User: The target is a helix-turn-helix domain-containing protein from an unclassified Campylobacter.
Target sequence: MEIYEKIAEIAKEKNISKKELVRRILSLEPHLNSTGEIPSEPTLYNYLNGNRELKVELIPFIAQALGVFEQELFICTENDKARFYNHLAKTYATLDPEFSELLPYASPILLKHIKLLLRESKAQTQNLMQ
Starting minibinder: SEAIKAFIRRSKELAEEVEDEVFEKYPSEDDQDGLFILFSLYDILFFLHKKLFKNEGLLEFQTAYWSVVYRFKKRQKQ

Structure prediction before any mutation:
């Protein structure tokens, strides 16, 4: 399933017309760094119809216009949606300390890279405290 | 600021490295395990960004990250 098809599926589920979706997206004033301007209505319709490949910069704006999390634009099945919802519920239920609760979801691949980011974050925090 | 730009750049580099490893292990669009590994990394990086910088540069961070996830989804469809 293509991302524009998923967007249409969510919009239909929420009873949001394509015209209303375009109106909501434009109301968020999505200035694209790639172009320096807000996409025109015809350009947005081309993205939503799949006639033009969606610019990734629009993902946060489309998710907000639909009232969903950005991750929901990338999942294809109800089983994956239920898996995502359970992931969110577990994360929020165990936020203190949140990092230790996220670690059970980390693969060995993620653990290696998380350590590097934490070292960078520690250095930034120490600079801000000085 | 330089700190925000450095965090975003490193976050994207990390996501790209993980995406390459995840795609090698989960190349099929029928397997969602790779996608959820990328979601788990997003949650961690999003939390760290909000803790360090609140909403400053948040759109830039999100754009950088989802560009990597979009690449993953496109590669699975090949």
């Amino acid at each position: 399933m293509e991302i524009y098809e998923k967007i249409a599926e969510i919009a239909k589920e929420k009873n949001i017309s394509k015209k209303e979706l375009v109106r909501r997206i434009l109301s968020l004033e999505p200035h694209l760094n790639s172009t320096g301007e807000i996409p025109s209505e015809p350009t947005l319709y081309n993205y939503l119809n799949g006639n033009r490949e969606l610019k990734v910069e629009l993902i946060p704006f489309i998710a907000q216009a639909l009232g969903v999390f950005e991750q929901e634009l990338f999942i294809c099945t109800e089983n994956d949606k239920a898996r995502f919802y359970n992931h969110l519920a577990k994360t929020y239920a165990t936020l203190d300390p949140e990092f230790s609760e996220l670690l059970p979801y980390a693969s060995p691949i993620l653990l290696k890279h998380i350590k590097l980011l934490l070292r960078e974050s520690k250095a930034q925090t120490q600079n801000l405290m000085q | 600021s330089e700190a925000i730009k450095a965090f975003i750049r490193r976050s994207k580099e990390l996501a790209e490295e993980v995406e390459d490893e995840v795609f090698e292990k989960y190349p099929s669009e029928d397997d969602q395990d790779g996608l959820f590994i990328l979601f788990s990394l997003y949650d961690i990086l999003f939390f760290l960004h909000k803790k360090l910088f609140k909403n400053e540069g948040l759109l830039e961070f999100q754009t950088a990250y989802w560009s990597v996830v979009y690449r993953f989804k496109k590669r699975q469809k090949q």

Expert: Every structure and binding outcome here is computed rather than measured.

User: The first trial changes the binder's Glu21 to Gln, Gln32 to Phe, Phe39 to Asn and Tyr70 to Asn. Does the modelled complex tighten or loosen?

Expert: It loosens, so the starting design stays. Originally, Glu21 in helix 1 meets the target's Ile109, Gln32 and Phe39 in helix 2 cover its Asp80, Gln71 and Ile75, and Tyr70 in helix 3 reaches its Glu53 and Val56. The variant has no reliable pose, and no single mutation can be blamed.

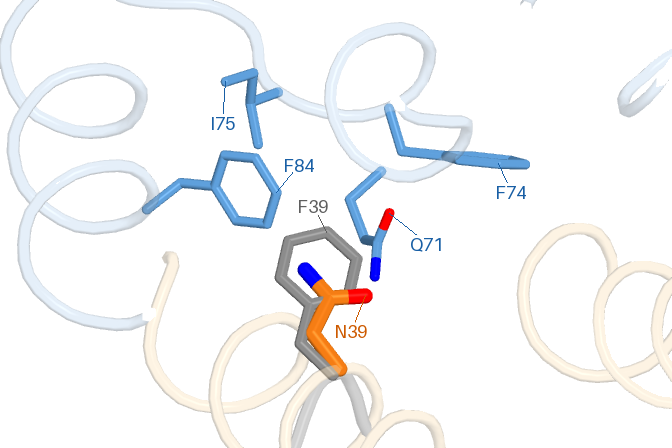
Phe39 to Asn, overlaid on the earlier pose near target Gln71, Phe74, Ile75 and Phe84, with the old side chain gray, the new orange and the target's residues blue. These views use one predicted model apiece and draw its polar contacts as dashes; only those that persist from model to model count as bonds in the text.

User: Does Gln32 to Met sacrifice predicted binding strength?

Expert: No, strength improves, making this the best design so far. Methionine keeps the contact with the target's Asp80 and adds its Ile75. A flexible, nonpolar chain probably suits that isoleucine better than an amide does, even though hydrogen bonds to target His87 and Glu53 disappear elsewhere.

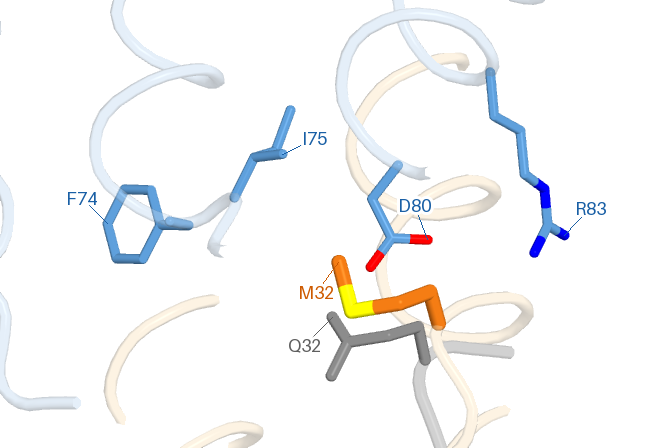
Gln32 to Met, with target Phe74, Ile75, Asp80 and Arg83.

User: Up, down or flat: predicted binding after Trp66 to Phe?

Expert: Down, so it is dropped. From helix 3, tryptophan spans the target's Ile59, Glu70, Gln71 and Phe74. The variant cannot be placed with confidence, but the smaller ring may leave this broad patch underfilled.

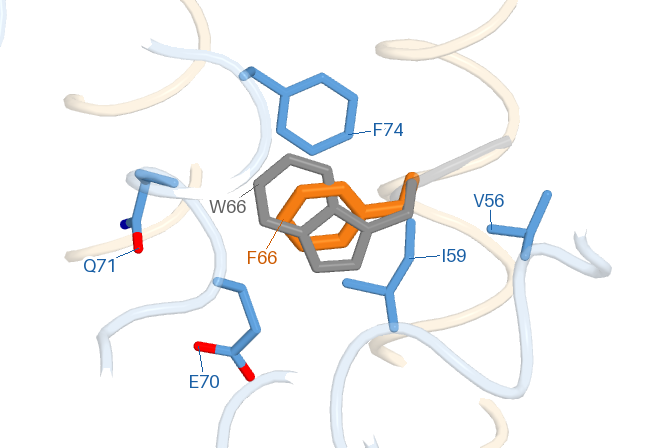
Trp66 to Phe, overlaid on the earlier pose near target Ile59, Glu70, Gln71 and Phe74.

User: Is the effect of Phe36 to Tyr on predicted affinity positive, negative or null?

Expert: Negative, so phenylalanine stays. This helix 2 ring lies against the target's Asp80, Arg83, Phe84 and His87. Tyrosine trades the Asp80 packing for a hydrogen bond to that residue's backbone, which may not repay the cost of taking a hydroxyl out of water.

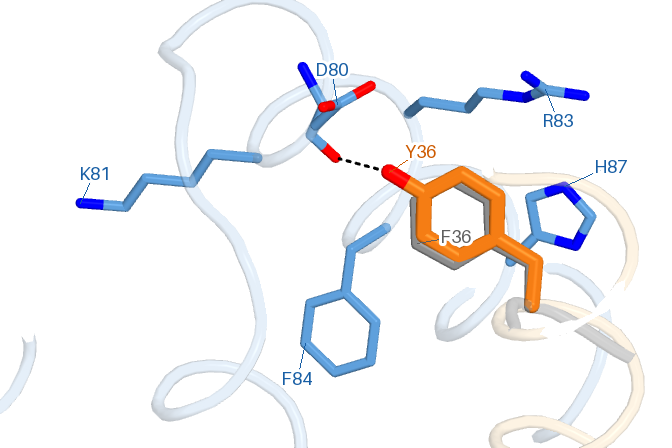
Phe36 to Tyr, with target Asp80, Arg83, Phe84 and His87.

User: Would swapping the best design so far for the Lys77 to Arg variant improve predicted binding?

Expert: No, it's a lateral change, and lysine stays. Near the end of helix 3, either positive side chain forms a salt bridge with the target's Glu2.

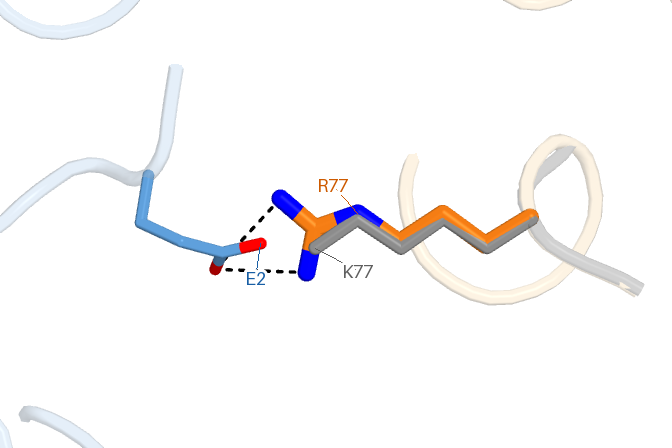
Lys77 to Arg, with target Glu2.

User: How do Phe36 to Tyr, Phe47 to Ser, Glu60 to Ala and Lys77 to Asn together affect the modelled bound state?

Expert: It is destabilised, and none is kept. The pose shifts, and Tyr36 hydrogen-bonds to the target's backbone at Asp80 and Phe84. Ser47 in helix 2 only grazes target Leu95, where phenylalanine packed. Ala60 in helix 3 loses a faint touch on target Asn33, and Asn77 loses the salt bridge. Tyr36 is unfavorable alone, but the others' shares are unknown.

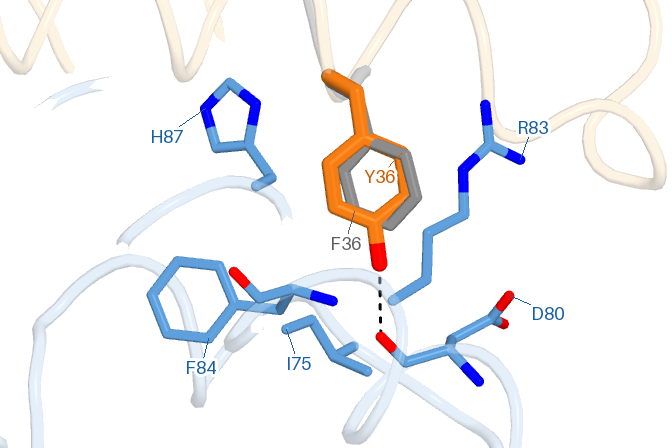
Phe36 to Tyr, with target Ile75, Asp80, Arg83, Phe84 and His87.

User: Do Phe39 to Tyr and Phe47 to Thr tighten or loosen the modelled complex?

Expert: They loosen it greatly and are discarded. Phe39 rests on the target's Gln71, Phe74 and Ile75, and Phe47 on its Leu95. Both mutations bring hydroxyls to largely nonpolar surfaces, but with no dependable pose, that explanation is tentative.

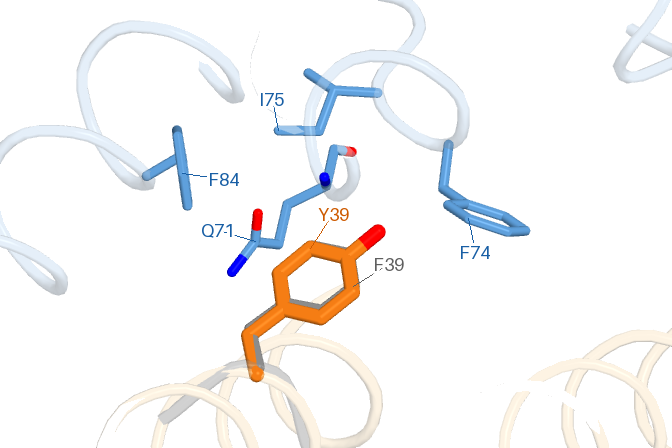
Phe39 to Tyr, overlaid on the earlier pose near target Gln71, Phe74, Ile75 and Phe84.

User: Does Asp33 to Tyr cost any predicted strength?

Expert: Yes, it does, so aspartate stays. Its salt bridge from helix 2 to the target's Arg83 becomes a glancing touch, and the binder's Phe47 comes off target Leu95. The missing charge pair is the likely cause.

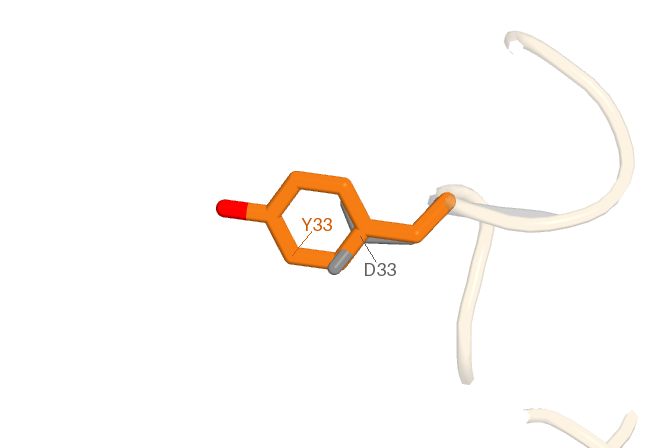
Asp33 to Tyr, with no target residue close enough to be drawn.

User: Up, down or flat: predicted binding after Ile37 to Ser and Phe46 to Lys?

Expert: Up, and both carry forward. Neither helix 2 position had a steady contact, and Ser37 still has none. Lys46 forms a salt bridge with the target's Glu70, and in the shifted pose the binder's Tyr42 packs against that glutamate too. The charge pair plausibly helps, though neither mutation is tested alone.

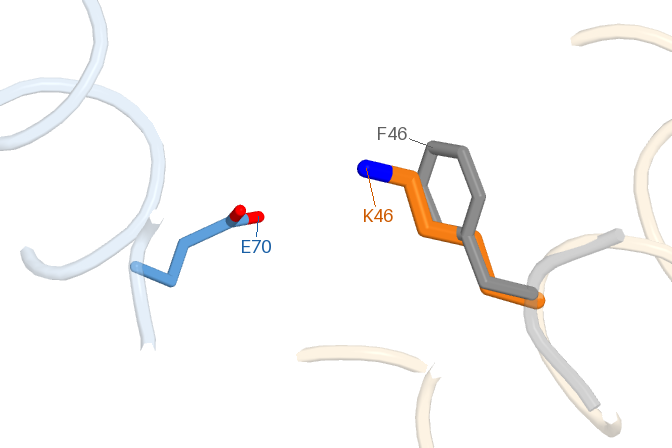
Phe46 to Lys, with target Glu70.

User: Is the predicted effect of Leu35 to Tyr positive, negative or null?

Expert: Positive, so it joins the best design so far. Leucine, in helix 2, only brushes the target's Phe74, whereas tyrosine packs against it, probably helped by its larger aromatic face. The pose shifts, bringing the binder's Val69 onto Phe74 as well, and its Lys73 onto target Ile3 and the backbone of Met1.

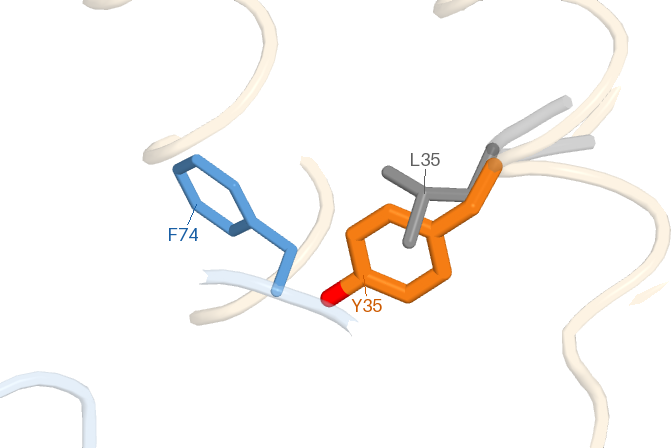
Leu35 to Tyr, with target Phe74.

User: Would the Phe39 to Leu variant improve predicted binding?

Expert: No, it's a large setback and is set aside. Leucine still meets the target's Gln71, Ile75 and Phe84 but misses its Phe74. The pose moves, and the binder's Met32, Tyr35 and Phe47 lose packing despite new polar contacts. Being nonpolar is apparently not enough here, and the ring's size and shape seem to matter.

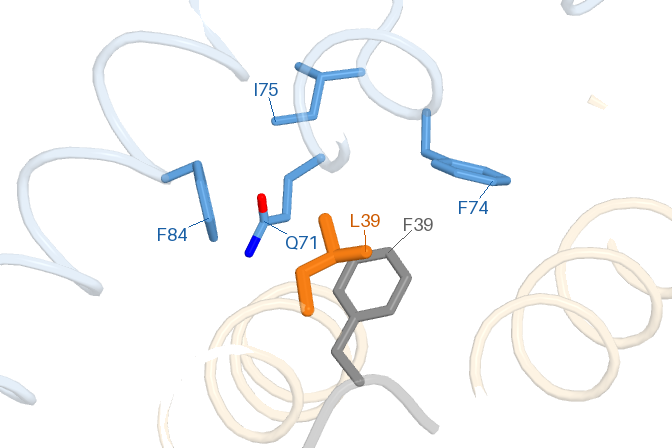
Phe39 to Leu, with target Gln71, Phe74, Ile75 and Phe84.

User: What do Ala6 to Glu, Glu17 to Lys, Tyr65 to Phe and Tyr70 to Ser do to the modelled bound state?

Expert: They stabilise it, and all are kept. The pose shifts. In helix 1, Glu6 now grazes the target's Gln124 and Lys17 packs on its His113. In helix 3, position 65 has no steady contact either way, while Ser70 gives up tyrosine's packing on target Ile3, Val56, Ile59 and Phe74, just brushing Val56. These contacts don't readily explain the gain.

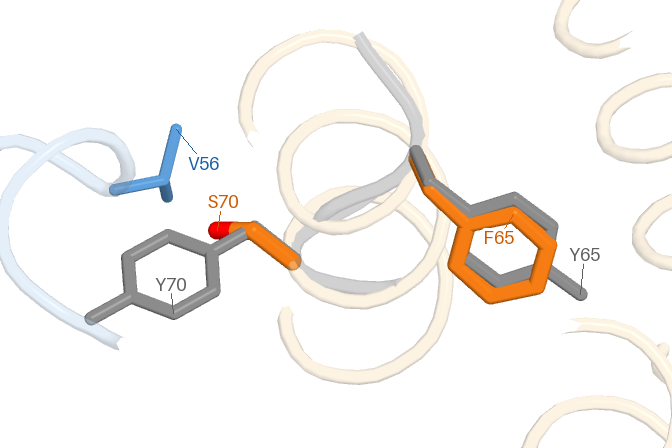
Tyr70 to Ser and Tyr65 to Phe, with target Val56.

User: Do Phe36 to Tyr and Leu59 to Val tighten or loosen the predicted complex?

Expert: They loosen it sharply, so neither stays. Tyr36 again replaces packing on the target's Asp80 with hydrogen bonding, and the backbone hydrogen bond to its His87 goes. In helix 3, Leu59 packed on target Glu57 and Phe61, while the shorter valine only skims Phe61 and Asn33. Both mutations may contribute.

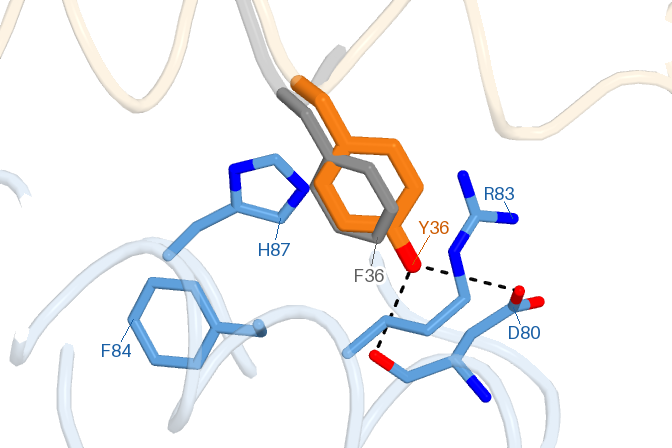
Phe36 to Tyr, with target Asp80, Arg83, Phe84 and His87.

User: Does Phe39 to Ser sacrifice predicted strength?

Expert: Yes, a great deal, so phenylalanine stays. Serine loses the target's Phe74 and Ile75 and hardly reaches its Gln71 and Phe84. The binder's Tyr35 and Tyr42 gain contact with Gln71, but its Lys73 lets go of target Met1 and Ile3. As with leucine, nothing seems to make up for the ring.

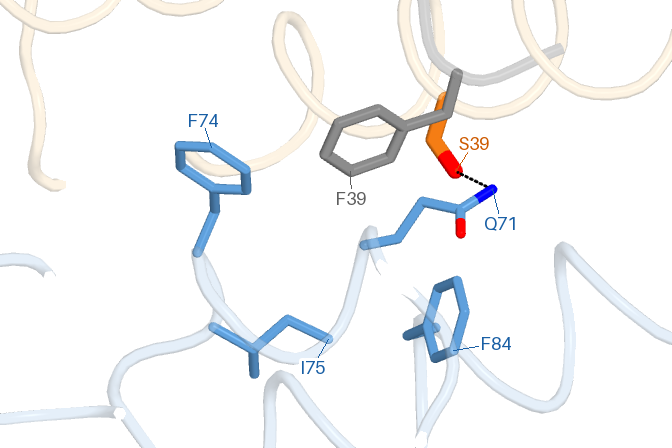
Phe39 to Ser, with target Gln71, Phe74, Ile75 and Phe84.

User: Up, down or flat: predicted binding after Glu6 to Tyr, Phe7 to Met, Tyr35 to Glu and Thr63 to Asn?

Expert: Far down, and all are dropped. Beforehand, Glu6 and Phe7 in helix 1 lightly touch the target's Gln124 and Ser121, Tyr35 packs on its Phe74, and Thr63 in helix 3 on its Glu57. Putting a charge against Phe74 is a plausible culprit, but no trustworthy pose emerges and the effects can't be separated.

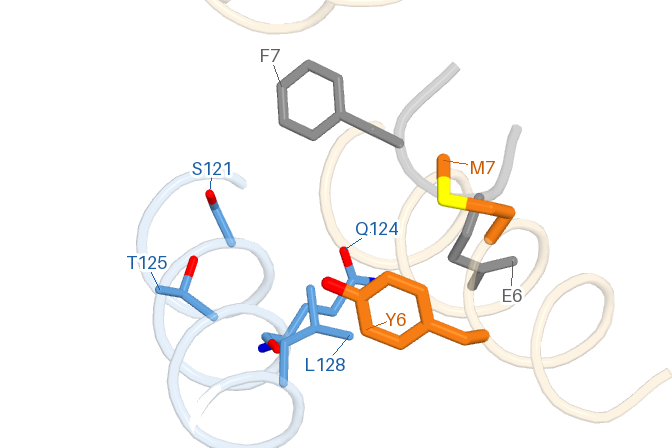
Phe7 to Met and Glu6 to Tyr, overlaid on the earlier pose near target Ser121, Gln124, Thr125 and Leu128.

User: Is the effect of Lys54 to Gly with Leu59 to Thr on predicted affinity positive, negative or null?

Expert: Strongly negative, so neither is kept. Threonine loses leucine's packing on the target's Glu57 and Phe61, and the pose shifts. Like valine, it may be too short. Loop position 54 has no steady contact either way, though glycine's flexibility could also matter.

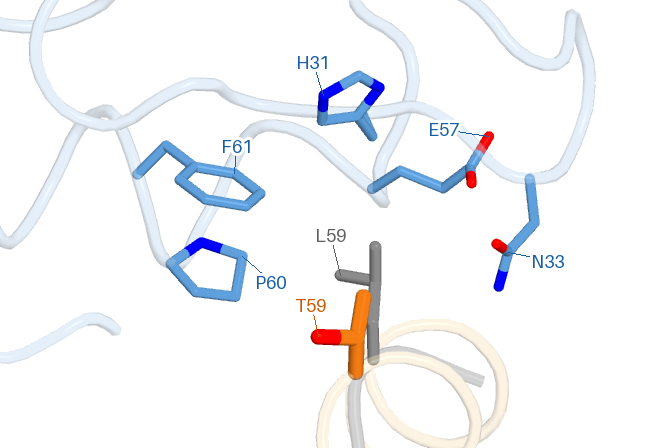
Leu59 to Thr, with target His31, Asn33, Glu57, Pro60 and Phe61.

User: Would the Phe36 to Ile variant improve on the best design so far?

Expert: No, it's a predicted setback and is dropped. Isoleucine keeps packing on the target's Phe84 and His87 but loses its Asp80 and Arg83, along with the backbone hydrogen bond. Taken with tyrosine, this suggests the site favors a ring's reach without an added hydroxyl.

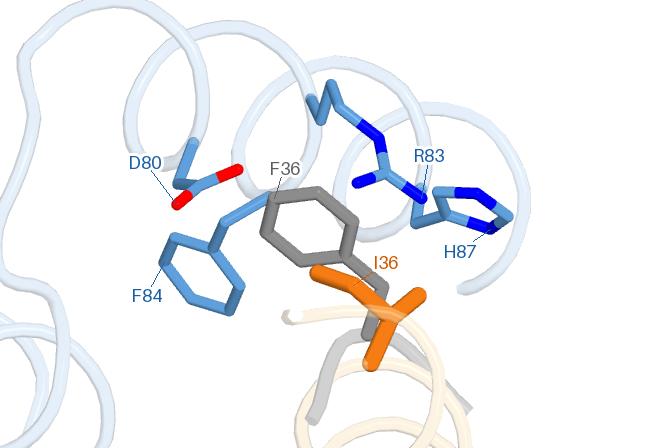
Phe36 to Ile, with target Asp80, Arg83, Phe84 and His87.

User: How would you characterise the impact of Ser11 to Val, Ser37 to Tyr, Lys46 to Asn and Leu52 to Ile on the modelled bound state?

Expert: It is heavily destabilised, and none carries forward. Light touches vanish between Ser11 in helix 1 and target Leu117, Lys46 and target Glu70, and Leu52 in helix 2 and target Ser121 and Thr125. Tyr37 finds no steady partner, and the binder's Phe39 slips off target Phe84. These modest changes don't fully explain so large a drop.

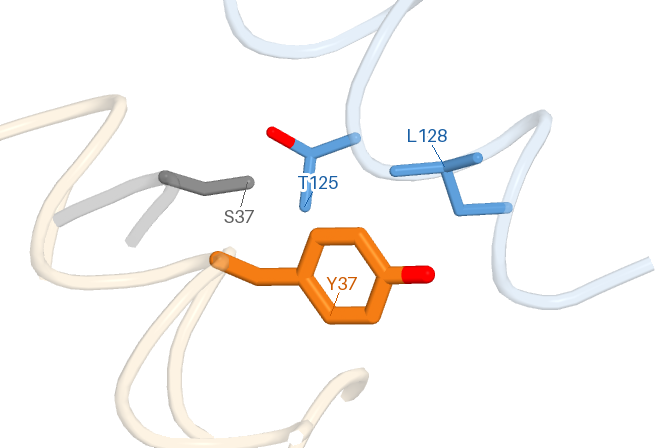
Ser37 to Tyr, with target Thr125 and Leu128.

User: Which design is best overall?

Expert: The one combining Ala6 to Glu, Glu17 to Lys, Gln32 to Met, Leu35 to Tyr, Ile37 to Ser, Phe46 to Lys, Tyr65 to Phe and Tyr70 to Ser. It is predicted to bind far better than the start, with a confidently modelled interface.
Final sequence: SEAIKEFIRRSKELAEKVEDEVFEKYPSEDDMDGYFSLFSLYDILKFLHKKLFKNEGLLEFQTAFWSVVSRFKKRQKQ

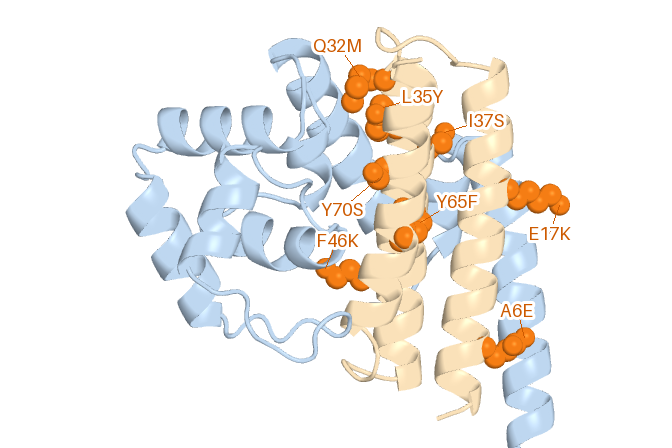
The final complex, with the target pale blue, the binder pale orange and side chains that differ from the start as orange spheres.

User: What does this target want from a binder?

Expert: The predictions favor aromatic packing on the target's stretch from Glu70 to His87. The binder's Tyr35, Phe39 and Trp66 gather around target Phe74, its Phe36 covers target Arg83, Phe84 and His87, and its flexible Met32 reaches target Ile75.

They also favor a negative charge at binder position 33 for target Arg83, and either lysine or arginine at 77 for target Glu2. Less certain, because they only change alongside other mutations, are Lys46 near target Glu70, Phe47 on target Leu95 and Leu59 on target Phe61.

The predictions argue against shrinking the rings at binder positions 36, 39 and 66, removing the charge at 33, or adding a hydroxyl at 36, where a new hydrogen bond comes with weaker computed binding.